Student: Which surface of spheroidene monooxygenase, from Rhodobacterales, does this nanobody cover?

Target: MQIVTLNLFRFDKASDKIWAFVMMGLARFRLKKIKNLEFWKLFGSGTGEGFTPIPNFGVYGVLCVWENENAARNALKNESLFKRYLSRASNTSTILMKPISSRGYWSGSQPFIPRKTNPEEFVAVLTRATIRWSKLRSFWSQAPDISDRIGRDKNVIFKIGLGEVPIRQQLTFSIWNNLEHMKKFAHHAGSHKDAIQKVRKGDWFSEELYARFNVVEVNGNFRDFNQKNRN

Starting nanobody: EVQLLESGGGLVQPGGSLRLSCAASGFDLSLYLMSWVRQAPGKGPEWVSGIDAFSGKTYYADSVKGRFTISRDNSKNTLYLQMNSLRAEDTAVYYCARNLSALNSDQYDYRGQGTLVTVSS

Co-folded model of the target and the binder:
């Protein structure tokens, strides 16, 4: 059964920030060699919890899609790449999750294989888009205000914005108490469904993906990544 | 088959110490988020302590911080809770759990049968 992991890392020392920045280019060579790793992406983040185009060189993410849970857990524990990230980071969080729905494409592929929903478990929502060059100003002028409204909703346990390519690509990741709470937010503040439909009419994106997951496990203090929004 | 077996509970005087053990079988304990949860008579469960799977970082409830220490021995596949400076309010059945989240004592996929700790004069 497929497992998806999201690792979040904060770096405080300048030497560690430089290392993490260089790893945005170099980590791929180690990731390519990890057995049972089906898909991976490296992310930077921005200020405002990743919802502005201004880079935050202290926050990075790694998303991985594993053939099974055993492969995921063994690699996260034992692979030198992940050990080095963990040893240099001042704060970390690791989120393990199972896909329950997926629509669209990511780098021309469909990396997630949806499985049975458990409505009582925590739900993670991932939206990812490549923004057309002509629509960059329109997108980024609205993103901070929308993020602020989302962040004030008490039903959201966690949210963060990440980018594979600065400015051009935005991934939004959020965690909710359960499916019912997620659906209530979607109705109030513009759903992931509503966002997808709105974007299609406006033709803002050249590629998009929307996925939902049941959360299997959360390690570390992921809430610390939300508090940077107050700088 | 996943099993968790707690031991080491008993009767102890206030100010005393006790070490709880949780033997795990059917999985590698070092790869999972593990926690201790306690339930006092007539009360709901209370999360006590946890240890992260990958970083090994430890966490404690404010009520036990400085008095309790969570640890694990990967060679014995065993989780421990060292309890020092015990108080009457620490009286509870203590459970070892494989947690879904460090911040939610009600979200675990496996737990043991529990071991009773009684702190009394």
């Amino acid at each position: 059964m497929q497992i998806v992991t999201l690792n979040l890392f904060r770096f405080d020392k300048a030497s560690d920030k430089i290392w993490a920045f260089v790893m945005m280019g170099l980590a791929r060579f180690r990731l390519k060699k990890i057995k049972n790793l089906e898909f991976w992406k490296l992310f930077g983040s921005g200020t405002g919890e990743g919802f502005t185009p201004i880079p935050n060189f202290g926050v990075y993410g790694v998303l991985c899609v594993w053939e099974n849970e055993n492969a995921a857990r063994n690699a996260l524990k034992n692979e030198s790449l992940f050990k080095r990230y963990l040893s240099r980071a001042s704060n970390t969080s690791t989120i393990l999750m199972k896909p329950i729905s997926s629509r669209g494409y990511w780098s021309g592929s469909q990396p997630f294989i949806p499985r049975k929903t458990n409505p009582e478990e925590f739900v993670a929502v991932l939206t990812r888009a490549t923004i057309r060059w002509s629509k960059l100003r329109s997108f980024w002028s609205q993103a901070p205000d929308i993020s602020d409204r989302i962040g004030r909703d008490k039903n959201v346990i966690f949210k963060i914005g990440l980018g594979e390519v600065p400015i051009r690509q935005q991934l939004t990741f959020s965690i909710w108490n359960n499916l019912e709470h997620m659906k209530k937010f979607a109705h109030h503040a513009g759903s992931h469904k509503d966002a997808i439909q709105k974007v299609r009419k406006g033709d803002w994106f050249s590629e998009e993906l929307y996925a939902r997951f049941n959360v299997v496990e959360v390690n570390g203090n992921f809430r610390d990544f939300n508090q940077k929004n107050r700088n | 088959e996943v099993q968790l077996l707690e031991s080491g509970g008993g009767l102890v005087q206030p100010g005393g110490s006790l070490r709880l053990s949780c033997a795990a079988s059917g999985f590698d304990l070092s790869l999972y988020l593990m926690s201790w949860v306690r339930q006092a008579p007539g009360k709901g469960p209370e999360w006590v302590s946890g240890i992260d799977a990958f970083s090994g970082k430890t966490y404690y409830a404010d009520s036990v911080k400085g008095r309790f220490t969570i640890s694990r021995d990967n060679s014995k596949n065993t989780l421990y809770l060292q309890m020092n400076s015990l108080r009457a309010e620490d009286t509870a059945v203590y459970y070892c759990a494989r947690n879904l989240s460090a911040l939610n004592s009600d979200q675990y996929d496996y737990r043991g049968q529990g071991t009773l700790v009684t702190v009394s004069s």

Tutor: It covers a helical patch around target R73 and K77, the neighboring strands carrying T94 and E217 to N219, and the loop at G220. Numbering is sequential along each chain, without an antibody scheme. Every structure here, like every gain, loss or tie, is computed rather than measured.

Student: What do the substitutions A53R and N99E do?

Tutor: The pair is far inferior by the score. Binder A53 originally hydrogen-bonds through its backbone to target K77 and N219, while N99 only grazes target E217. Arginine may crowd the site, or glutamate may repel E217, but the variant has no reliable pose to inspect.

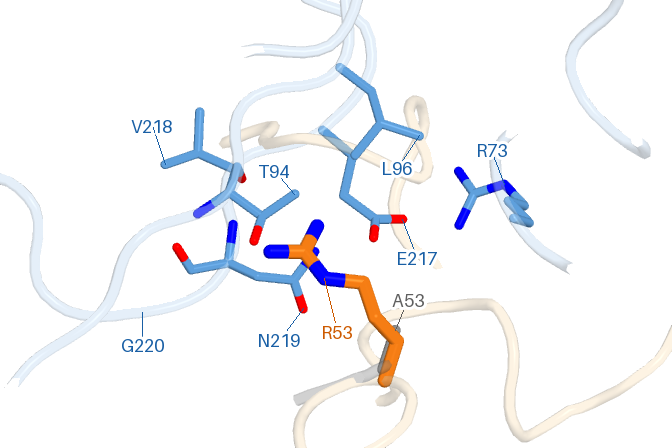
A53R laid onto the earlier pose near target R73 and N219, with the old side chain gray, the new orange and target residues blue. These views use one predicted model apiece and draw its polar contacts as dashes; the description keeps to bonds found in a majority of the models.

Student: And L33V, in CDR1?

Tutor: That is expected to be a stronger binder, and becomes the parent sequence, the basis for further steps. Valine keeps leucine's contact with target E217, adds a backbone hydrogen bond to it and touches N219. Its shorter side chain probably lets the backbone approach.

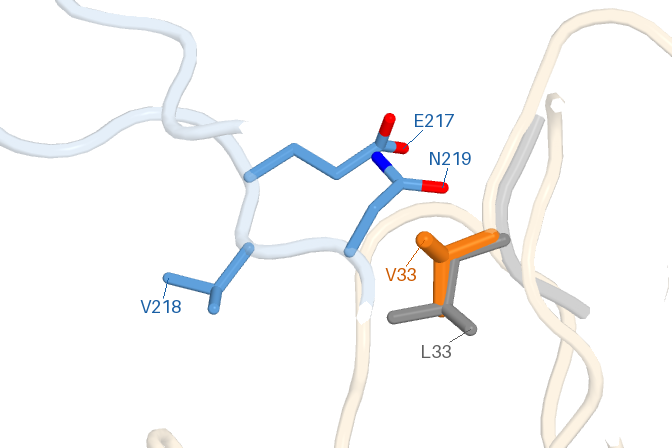
L33V beside target E217, V218 and N219.

Student: What about V33S with D52Y?

Tutor: A much weaker binder is expected, with no dependable pose. In the parent sequence, V33 holds target E217, while D52 rests against target N219 and hydrogen-bonds to the G220 backbone. Either substitution could be responsible.

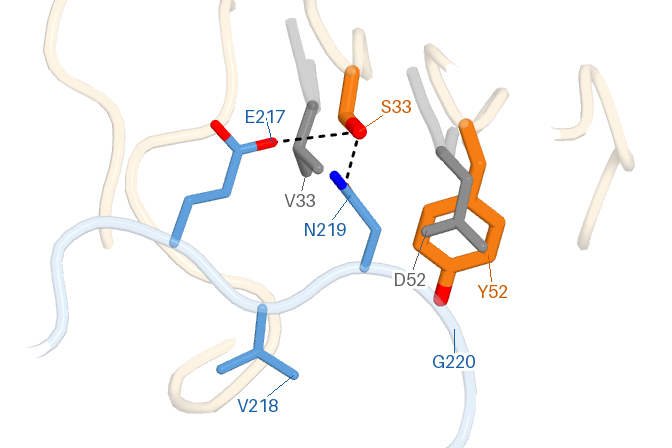
V33S and D52Y with target E217 through G220.

Student: How does V33I compare?

Tutor: By the score, it is far inferior. Isoleucine still touches target E217 and N219, but the backbone bond to E217 disappears, as does binder A53's bond to target K77. Even one extra carbon seems to displace the loops, despite new contacts from binder L103.

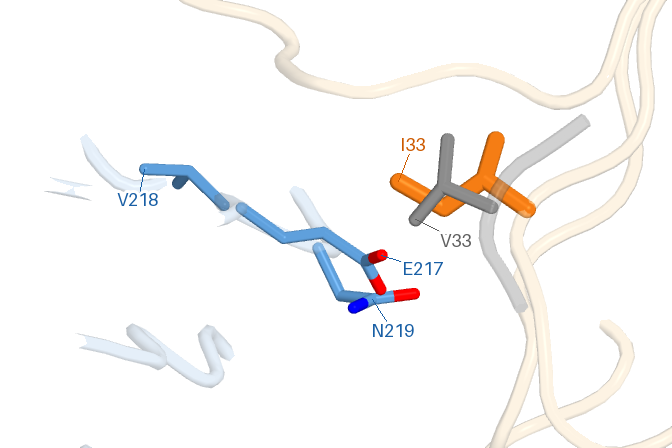
V33I beside target E217 and N219.

Student: And S30T?

Tutor: It is about level, so serine stays. Either residue only brushes target K77, leaving the added methyl little to do.

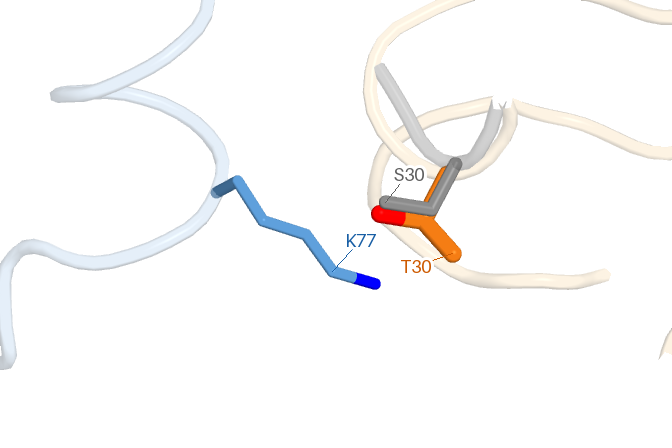
S30T near target K77.

Student: What happens with F54L and Y59F, in CDR2?

Tutor: The score is essentially unchanged, and neither is kept. Leucine retains contact with target L76, K77, T94 and N219, losing R73 but adding a backbone bond to N219. Binder F59 loses tyrosine's contact with target G220. Gains and losses may cancel.

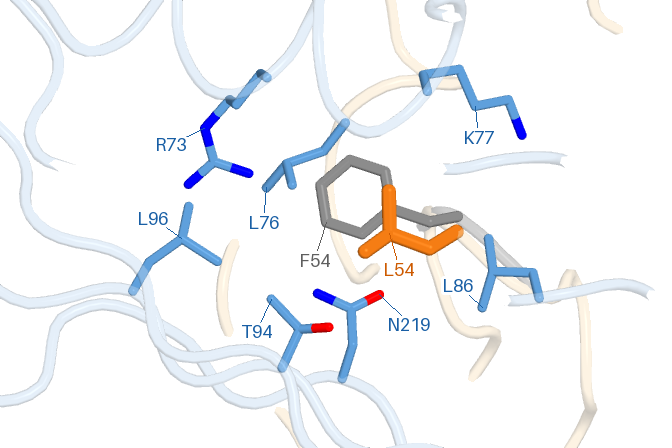
F54L among target R73, L76, K77, T94 and N219.

Student: Suppose A53G comes with F54R?

Tutor: That design is far inferior by the score, and its placement is uncertain. Glycine may loosen the backbone that bonds to target K77 and N219, while arginine would bring positive charge where phenylalanine lies against target R73 and K77. Their effects can't be separated.

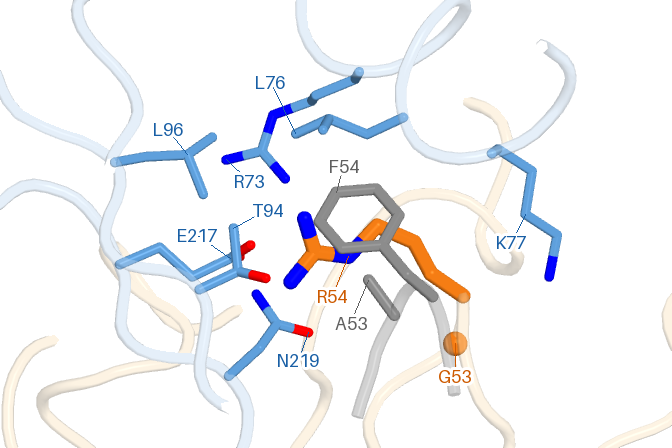
A53G and F54R laid onto the earlier pose near target R73, K77 and N219.

Student: What does L31W give?

Tutor: It is expected to be a much weaker binder. Tryptophan keeps the backbone bond to target R73 and contact with R73 and N74, but loses leucine's packing against K77, which now bonds to binder S30's backbone. The ring may be too bulky for this helical surface.

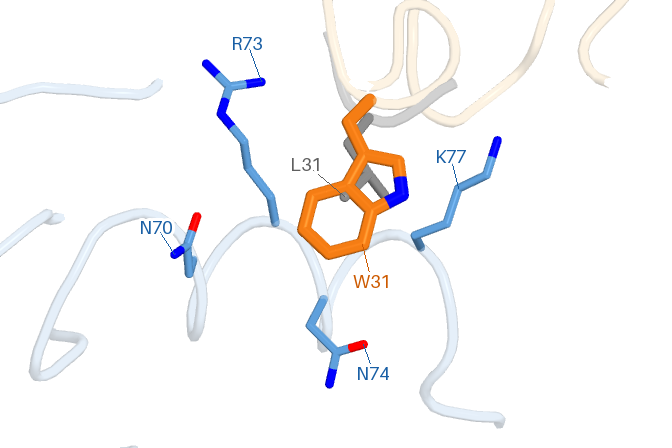
L31W beside target R73, N74 and K77.

Student: And Y59W with L103D?

Tutor: Together they are superior by the score, and both enter the parent sequence. Tryptophan covers target G220 as tyrosine does. Binder position 103 trades packing against target F222 for a hydrogen bond to N221. Binder L100 gains target F122 and E217, while V33 leaves target N219. CDR3 may be settling differently, but neither substitution earns individual credit.

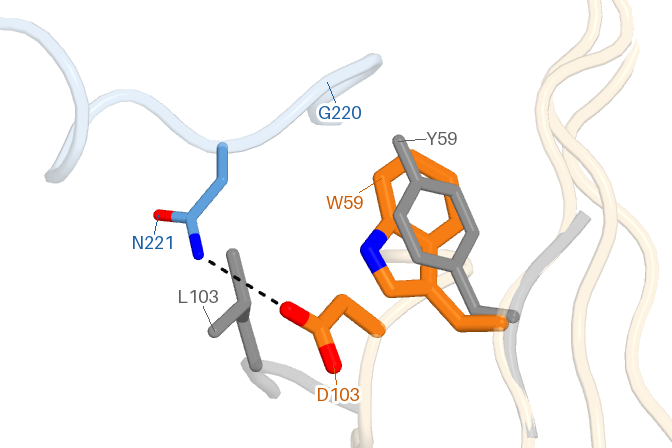
Y59W and L103D near target G220 and N221, with the old binder laid onto the new pose.

Student: What follows from N99T plus D103L?

Tutor: A stronger binder is expected, and both carry forward. The restored leucine lies against target N221, replacing aspartate's hydrogen bond, so that bond appears dispensable. Threonine, like asparagine, scarcely reaches target E217. These contacts don't explain the gain.

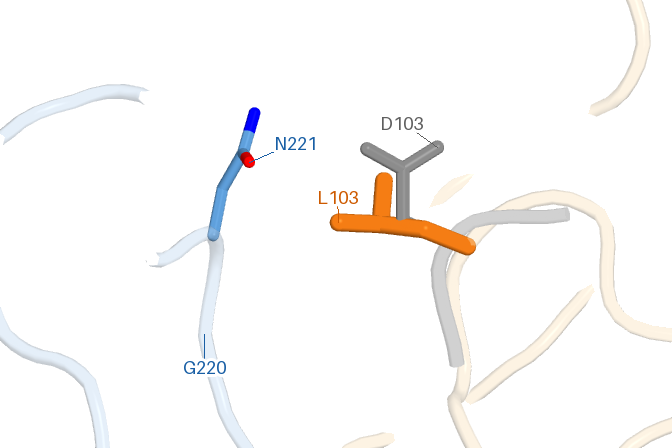
D103L beside target G220 and N221.

Student: How does V33L fare in this background?

Tutor: It is far inferior by the score. Leucine touches target E217 without valine's backbone bond; binder W59 also loses target G220, and L100 loses target E217. This fits the size limit suggested by isoleucine.

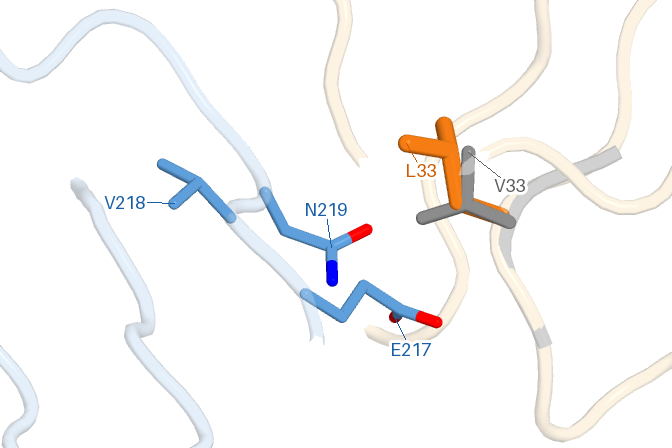
V33L with target E217, V218 and N219.

Student: And D52S?

Tutor: Expect a much weaker binder. Serine hardly reaches target N219 or G220, so aspartate's packing and hydrogen bond vanish. Binder A53's bond to target K77 and L31's contact with target N74 go too. Serine is polar, but apparently too short.

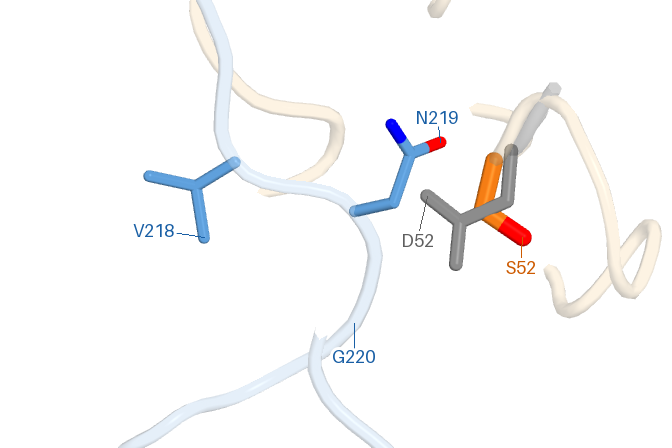
D52S near target N219 and G220.

Student: What about D52T with S101F?

Tutor: This step is inferior by the score. Threonine keeps contact with target N219 but lacks the G220 bond. Binder S101 only skims target V218, whereas phenylalanine packs against F122, V218 and F222. That hydrophobic contact may offset some of the loss, though no step isolates it.

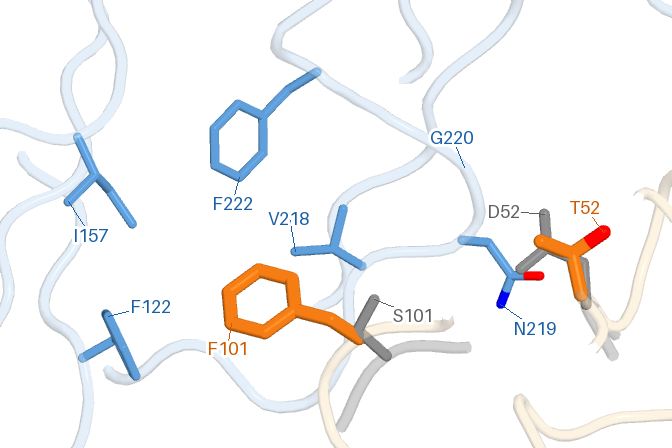
D52T and S101F with target F122, V218, N219, G220 and F222.

Student: And L31I?

Tutor: It roughly ties, so leucine stays. Isoleucine loses target N74 but preserves the R73 backbone bond and packing against R73 and K77; binder Q107 also gains target F122. Alongside the tryptophan result, this suggests K77 matters more than N74.

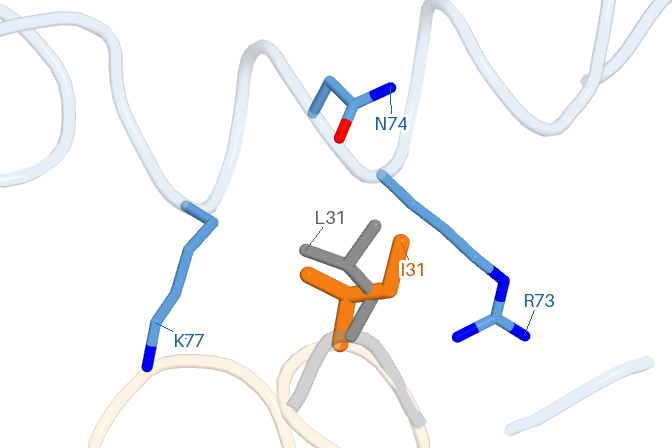
L31I beside target R73, N74 and K77.

Student: What does D52Y do alone?

Tutor: It is expected to be a much weaker binder. Tyrosine touches target N219 and G220 without aspartate's hydrogen bond, and binder V33 and A53 lose their backbone bonds to target E217 and K77, respectively. The ring plausibly pushes both loops away.

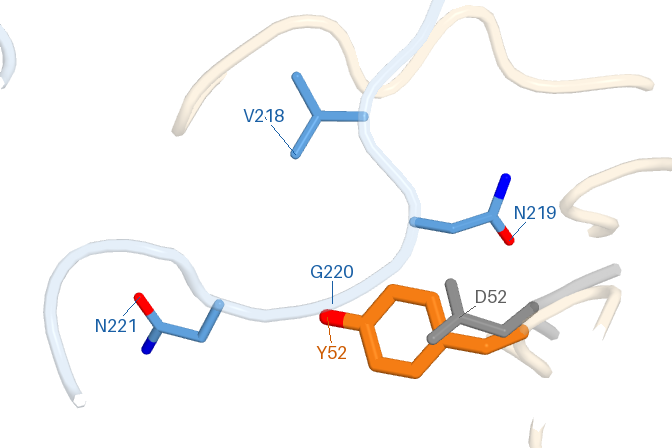
D52Y with target V218 through N221.

Student: Which design ranks highest overall?

Tutor: The one carrying L33V, Y59W and N99T, which is far superior to the start by the score and has a confidently predicted interface.

Its sequence: EVQLLESGGGLVQPGGSLRLSCAASGFDLSLYVMSWVRQAPGKGPEWVSGIDAFSGKTWYADSVKGRFTISRDNSKNTLYLQMNSLRAEDTAVYYCARTLSALNSDQYDYRGQGTLVTVSS

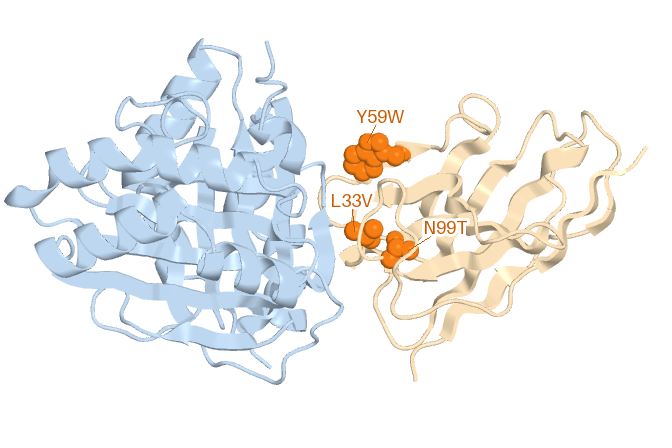
The final complex, with the target pale blue, the binder pale orange and side chains differing from the start as orange spheres.

Student: So what does this target want from a binder?

Tutor: The predictions favor a close fit that permits backbone hydrogen bonds: compact V33 against target E217, D52 reaching the target G220 backbone, and small A53 beside target K77 and N219. The helical patch suits leucine or isoleucine at binder position 31 and a hydrophobic residue at 54.

Around that core, binder W59 covers target G220 and L103 meets target N221. Binder L100 packs against target F122, V215 and E217 and pairs backbones with V218. The support for W59 and T99 comes only from paired substitutions.

The predictions argue against leucine or isoleucine at 33, tryptophan at 31, replacing D52 and, less certainly, arginine at 53 or 54. Extra contacts elsewhere seem not to repay a lost hydrogen bond in the core.